The target is a bacterial RelE/ParE family toxin from a type II toxin-antitoxin system: MKVTLHPAAEQDVHEAAAFYEREGSPIVAARFVAEFKRLAALLLEHPDIGSPRSNGQRGFAMSVFPYTVVYRVIADEVRILVVKHDSKRPGFGGRRA

The starting binder is a nanobody, numbered sequentially along its chain: QVQLQESGGGLVQPGGSLRLSCAASGFTVGDAIMSWVRQAPGEGREWVSVIYHNTDSTYYVDSVKGRFTIARDNVKNTLYLLMDSLKSDDTAVYYCAKIPLYMLEGGDTYWGQGTQVTVSS

Backbone model:
């Protein structure tokens, strides 16, 4: 079992970290990245922990930041598709494979 | 309209203590990421402490760990910085900051006007 990021999800993480660096500090940005990495590791250990969504996807909310990680389990892979803050519309990034 | 008003600064001797306050309006301090940031003359800004929304999770810069405590009172809607064992290196203007929780079009960090802390013998 491995965890992978869709290139667009990697961009989602970089965009969020850059936002916090501009508006909060390098400290808040570093915390965001650390919490994302912790969540990715949790999903690897417990791929079914997220709430079911349409199209075979699952969502799991971050605990310290108002972001949700959308992923799917494909064979022996947890593939992270979207990292969106909770103000984004439902279905944002839903066509990512 | 978000407003932040700092108070509690002043002149204190080395080893002394101060409590800074940041009265907030236009939002609830418990629902935000809040920070104390200081700037000495001719220096860049230094993020002293952060308290994260809806949690007791905090951050302190190494130079103040064990001496400073960030806290909030949701009833008074006030952020505090309790400063003990003050050193001359702590001399700076201290700002209260509200960091936006997520990216919005036009979302910005809000700053207070600052309060001067001077540690001098």

The site spans a helical stretch of the target, from Phe19 to Arg31, and nearby loop and strand residues, including Val64, Phe65, Pro66, His85 and Ser87. The nanobody's CDR2 loop faces target Arg31, Val64 and Phe65, while its CDR3 reaches from target Glu23 and Gly24 across Phe19 to His85. All structures and outcomes here are computer predictions, with nothing measured. Each variant is compared with the baseline, the best design so far.

What happens when Y52R, H53Y and G107A are made together? In CDR2, Tyr52 lies against target Arg31, Val64 and Phe65, and His53 touches Phe65 and hydrogen-bonds to the Val64 backbone. Gly107 in CDR3 grazes target Glu23. The variant is a poorer predicted binder and cannot be placed reliably on the target. A positive charge beside Arg31 may be unfavorable, but any of the substitutions could contribute.

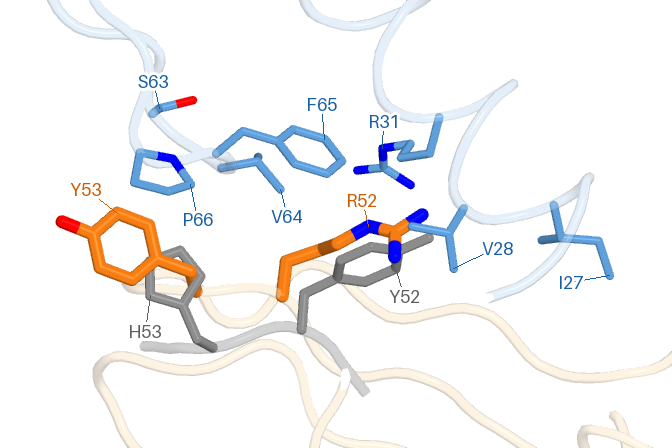
Y52R and H53Y near target Arg31, Val64 and Phe65, with old side chains in gray, new ones in orange and target residues in blue. Dashes in these pictures mark polar contacts in a single prediction; the text follows the consensus of the predictions, so the two can differ.

How does Y52F fare alone? It keeps the ring that meets target Arg31, Val64 and Phe65 and removes only the hydroxyl. The substitution is predicted to weaken binding, and the binding geometry becomes uncertain. The hydroxyl therefore seems to matter, although the contacts show no hydrogen bond to explain why.

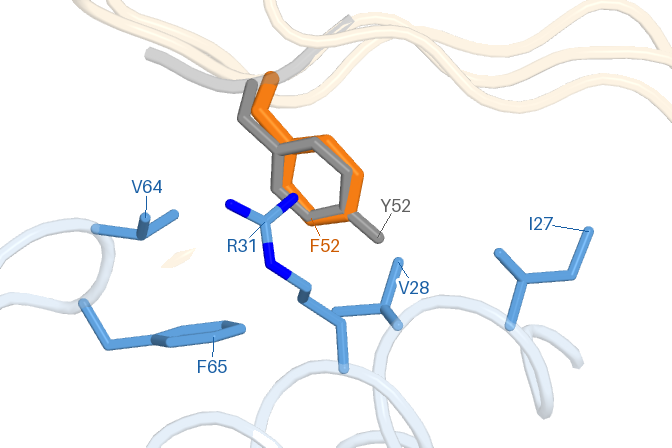
Y52F beside target Arg31, Val64 and Phe65.

What does T109Y do in CDR3? Thr109 hydrogen-bonds with target Glu23, and the backbones of both residues take part. The variant comes out behind in the prediction, with no dependable model of the complex. A bulky ring may disturb the close approach these bonds require.

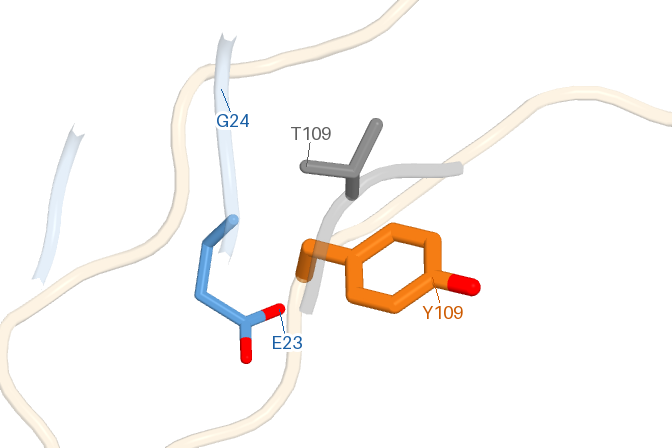
T109Y beside target Glu23 and Gly24.

What follows from changing all three CDRs with I33W, H53Y and Y102L? Ile33 in CDR1 touches target Val28 and Phe65, His53 meets target Val64 and Phe65, and Tyr102 in CDR3 rests on target His85 and Ser87. The combination underperforms in silico, and its contacts are unresolved. Larger rings could crowd Phe65, or leucine could cover His85 less well, but these effects cannot be separated.

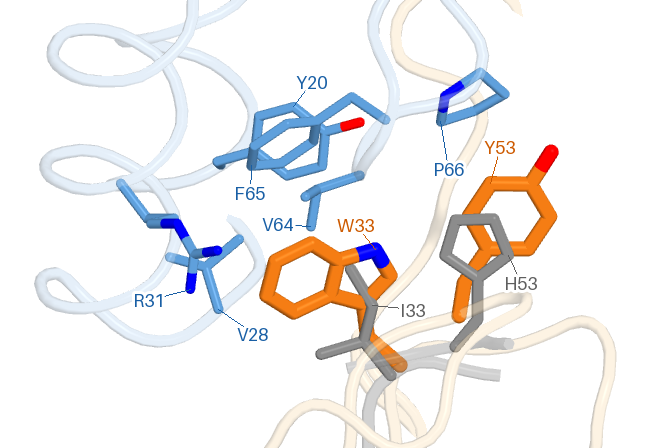
I33W and H53Y near target Val28, Val64 and Phe65.

What about H53A with I99L? The first removes the CDR2 side chain next to target Val64 and Phe65, and the second reshapes a CDR3 side chain lying on target Gly24. The pair is predicted to strengthen binding and becomes the baseline.

Ala53 only brushes Val64, while Leu99 stays on Gly24, now joined by binder Pro100. Framework Trp47 loses its contact with that glycine, and binder Thr109 loses its backbone hydrogen bond to target Glu23. Leucine, which branches farther from the backbone than isoleucine, may help CDR3 settle, though neither substitution is tested alone. A design can evidently advance while giving up hydrogen bonds.

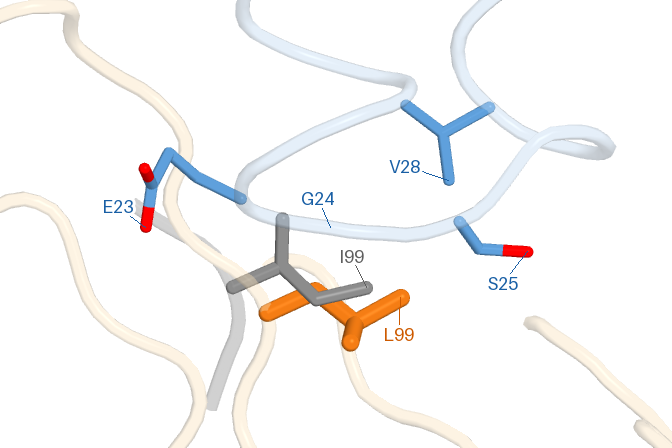
I99L beside target Glu23, Gly24, Ser25 and Val28.

How does a different ring, Y52H, behave in CDR2? In this baseline Tyr52 touches target Val28 as well as Arg31, Val64 and Phe65. The variant falls far behind in the prediction and has no reliable placement. The smaller, more polar histidine probably covers this largely hydrophobic patch less well.

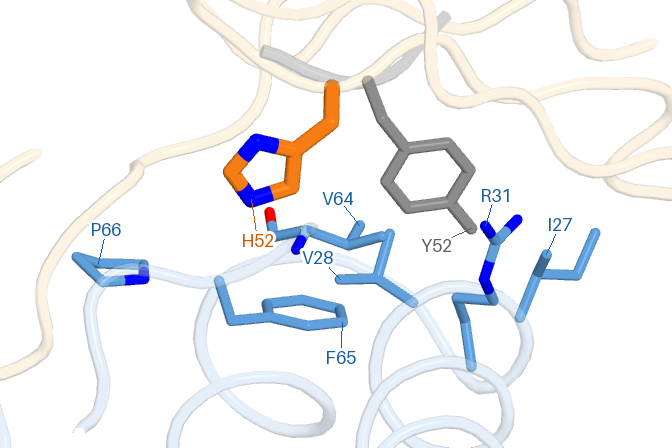
Y52H among target Val28, Arg31, Val64 and Phe65.

What if Y52M is combined with L101I and D108H? Tyr52 occupies the same patch. In CDR3, Leu101 touches target Pro66 and hydrogen-bonds through its backbone to target Tyr20, while Asp108 sits near the similarly negative target Glu23. This is a far poorer predicted binder, with no trustworthy contacts to inspect. Any relief of charge repulsion may be outweighed by losing the aromatic ring or by branching close to a bonded backbone.

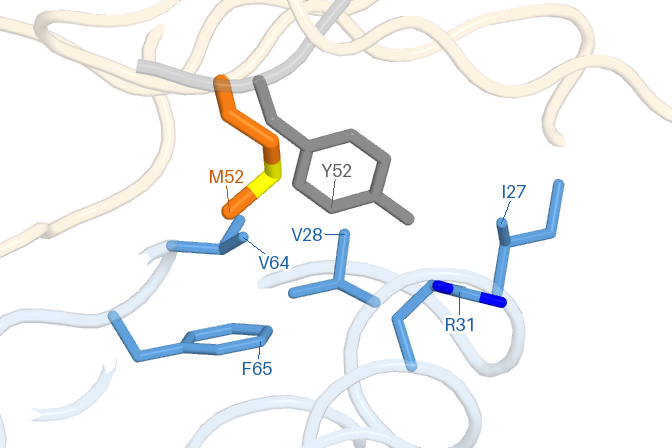
Y52M among target Val28, Arg31, Val64 and Phe65.

What is the effect of removing a CDR3 side chain with L104G? Leu104 makes only glancing contact with target Ser87. The variant outperforms the baseline in silico, so L104G is carried forward. Gly104 has no consistent contact with the target, but binder Tyr102 regains the contact with Ser87 seen in the starting design. The benefit may be indirect, with glycine giving the loop freedom to seat a neighbor.

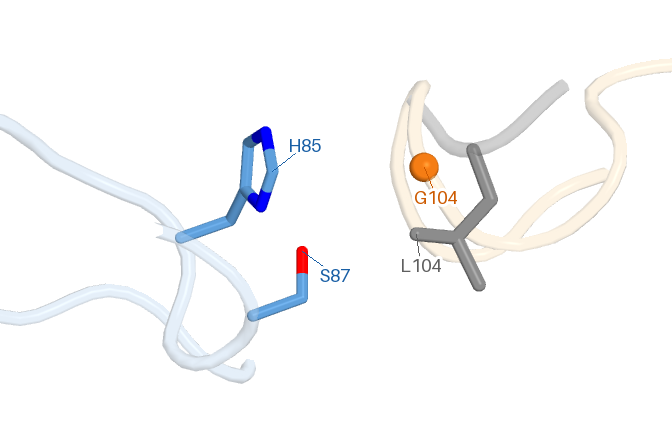
L104G near target His85 and Ser87.

What does adding a methyl group with G107A change? Binder Gly107 skims target Phe19 and Glu23. Predicted binding is about the same, and the baseline keeps its glycine. Ala107 does rest against Phe19, so an added contact need not bring an advantage.

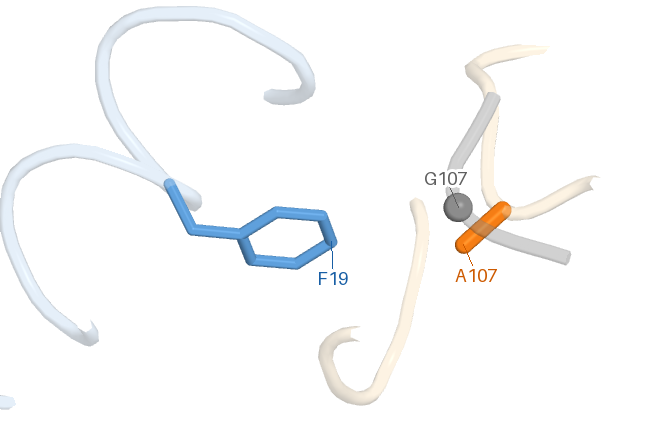
G107A beside target Phe19.

How does CDR3 respond to M103P, G107S and D108G together? Met103 lies on target Phe19, Gly107 skims Phe19 and Glu23, and Asp108 holds its negative charge near that same target glutamate. The variant comes out ahead in the prediction, and all three substitutions enter the baseline.

Pro103 touches both Phe19 and His85 of the target, Ser107 makes no lasting contact, and Gly108 grazes Glu23. Binder Thr109 gains a hydrogen bond between its backbone and that of Glu23. Proline may steady the loop while the loss of aspartate eases repulsion, but the credit cannot be assigned to one change.

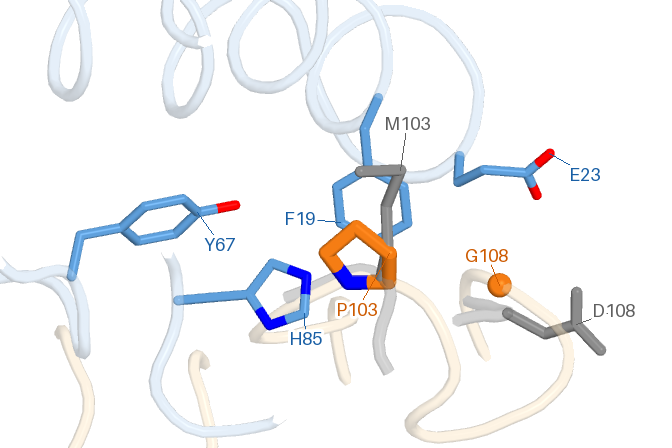
M103P and D108G near target Phe19, Glu23, Tyr67 and His85.

What comes of Y52T? Threonine offers a hydroxyl on a short side chain where binder Tyr52 meets target Val28, Arg31, Val64 and Phe65. The substitution is predicted to weaken binding greatly, and no clear bound arrangement emerges. Taken with Y52F, this suggests that the position needs the ring and its hydroxyl together.

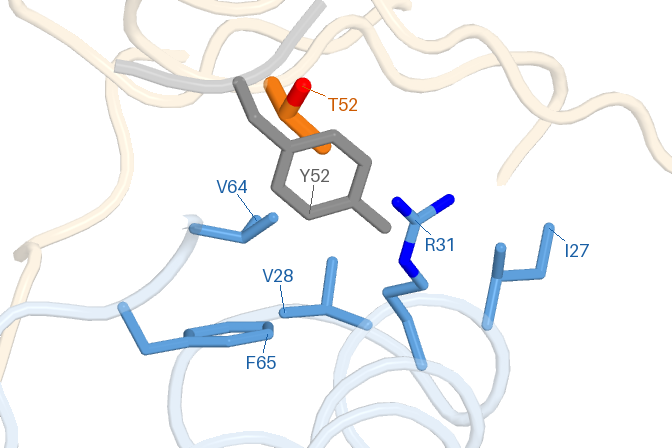
Y52T among target Val28, Arg31, Val64 and Phe65.

Where do Y59R, L99F and P103Q lead? Tyr59 in CDR2 leans on target Ile27, Leu99 on target Gly24, and Pro103 on target Phe19 and His85. The variant underperforms by a wide margin in silico, leaving its position on the target uncertain. Charged or polar groups may suit these packing sites poorly, and phenylalanine may be too large beside Gly24.

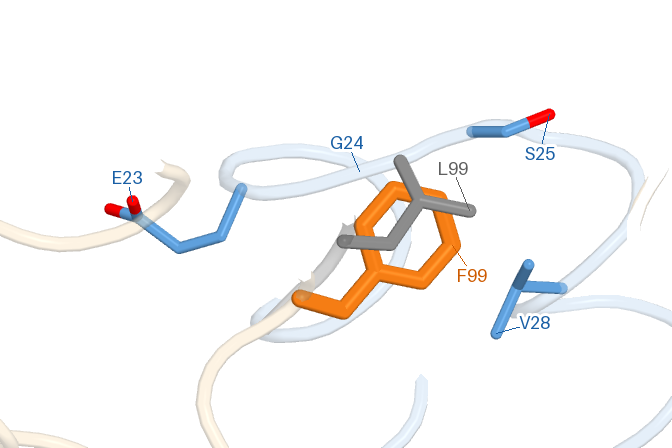
L99F beside target Glu23, Gly24, Ser25 and Val28.

What if P103Q is instead accompanied by L99T and G108N? Binder Leu99 covers target Gly24, Pro103 bridges target Phe19 and His85, and Gly108 lightly touches target Glu23. The result is a far poorer predicted binder.

Thr99 has no stable contact, Gln103 keeps Phe19 but loses His85, and Asn108 still only grazes Glu23. Elsewhere in the binder, Pro100 leaves Gly24 and Thr109 loses its backbone-to-backbone bond with Glu23. Contacts gained in earlier variants disappear together, which suggests a looser fit of the whole loop.

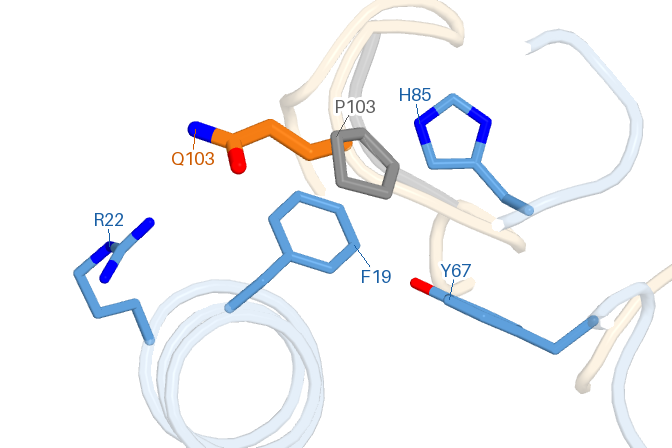
P103Q near target Phe19, Arg22, Tyr67 and His85.

How do Y52Q, T58W and P100N fare? Tyr52 sits in its patch around target Val64, Thr58 in CDR2 just reaches target Arg31, and Pro100 in CDR3 nestles against target Phe19, Glu23 and Gly24. The variant comes out far behind in the prediction, without a credible bound structure. Replacing two rings with polar amides probably costs packing, while the tryptophan's effect is unknown.

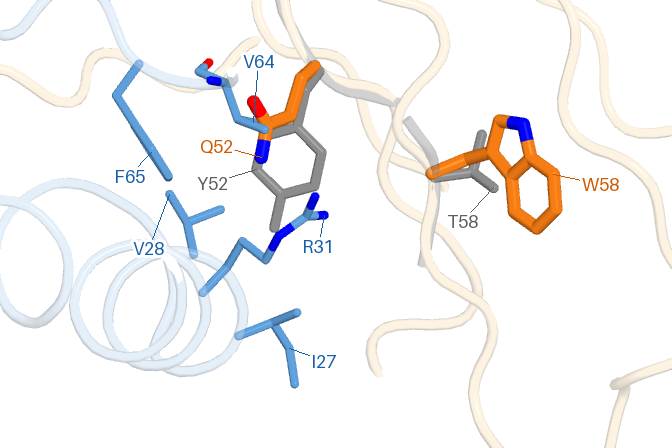
Y52Q and T58W near target Ile27, Arg31, Val64 and Phe65, with the variant laid onto the earlier design's pose.

What happens with the neighboring substitutions P100K and L101M? Binder Pro100 meets target Phe19, Glu23 and Gly24, and Leu101 engages target Tyr20 and Pro66. The pair is predicted to weaken binding sharply, and the new contacts cannot be established. Lysine could in principle pair with Glu23, but proline's compact, rigid shape may matter more, and methionine may also contribute to the loss.

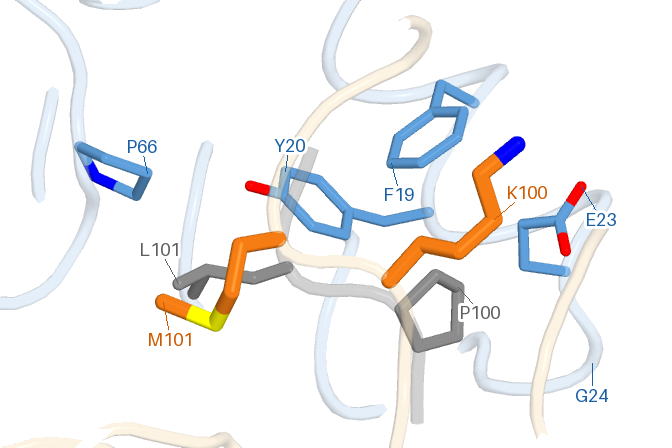
P100K and L101M near target Phe19, Tyr20, Glu23 and Pro66.

What do P100Y and T109K do together? Binder Pro100 lies against target Phe19, Glu23 and Gly24, while Thr109 hydrogen-bonds to the Glu23 backbone. The variant underperforms heavily in silico and cannot be positioned with confidence. As with the other substitutions at these positions, the new side chains may keep CDR3 from fitting closely against the helix.

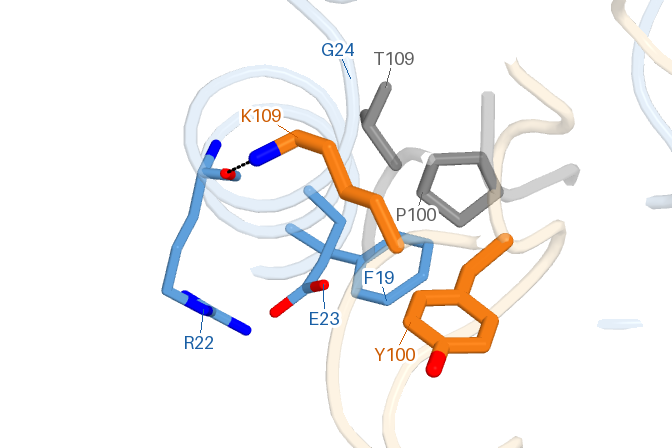
P100Y and T109K near target Phe19, Arg22, Glu23 and Gly24.

The best design of the series carries H53A, I99L, M103P, L104G, G107S and D108G and is a far better predicted binder than the start: QVQLQESGGGLVQPGGSLRLSCAASGFTVGDAIMSWVRQAPGEGREWVSVIYANTDSTYYVDSVKGRFTIARDNVKNTLYLLMDSLKSDDTAVYYCAKLPLYPGEGSGTYWGQGTQVTVSS

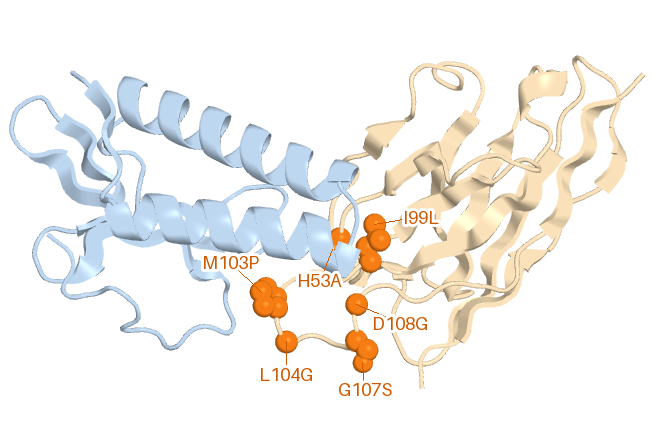
The final complex, with the target in pale blue, the binder in pale orange and side chains that differ from the start as orange spheres.

Against this target, the predictions favor tyrosine at binder position 52, covering target Val28, Arg31, Val64 and Phe65. This is the best-supported preference, since phenylalanine, histidine and threonine each fall behind as single substitutions. Around it, binder Ile33, Trp47 and Tyr59 provide hydrophobic surface near target Ile27 and Val28, and Ser57 hydrogen-bonds to target Arg31, though none of these is varied alone.

In CDR3, the predictions favor a close, largely nonpolar fit: Leu99 on target Gly24, Pro100 and Pro103 on target Phe19, Leu101 on target Pro66, and Tyr102 across target Pro66, His85 and Ser87. Backbone hydrogen bonds link Leu101 to target Tyr20 and Thr109 to target Glu23. Glycine is preferred to leucine at binder position 104, and small residues at 53, 107 and 108 are compatible with the best fit.

The changes to avoid are replacing binder Tyr52 and enlarging Thr109. On the weaker evidence of combined substitutions, the predictions also disfavor polar or aromatic replacements at binder positions 99 and 100, glutamine at 103, and a negative charge next to target Glu23.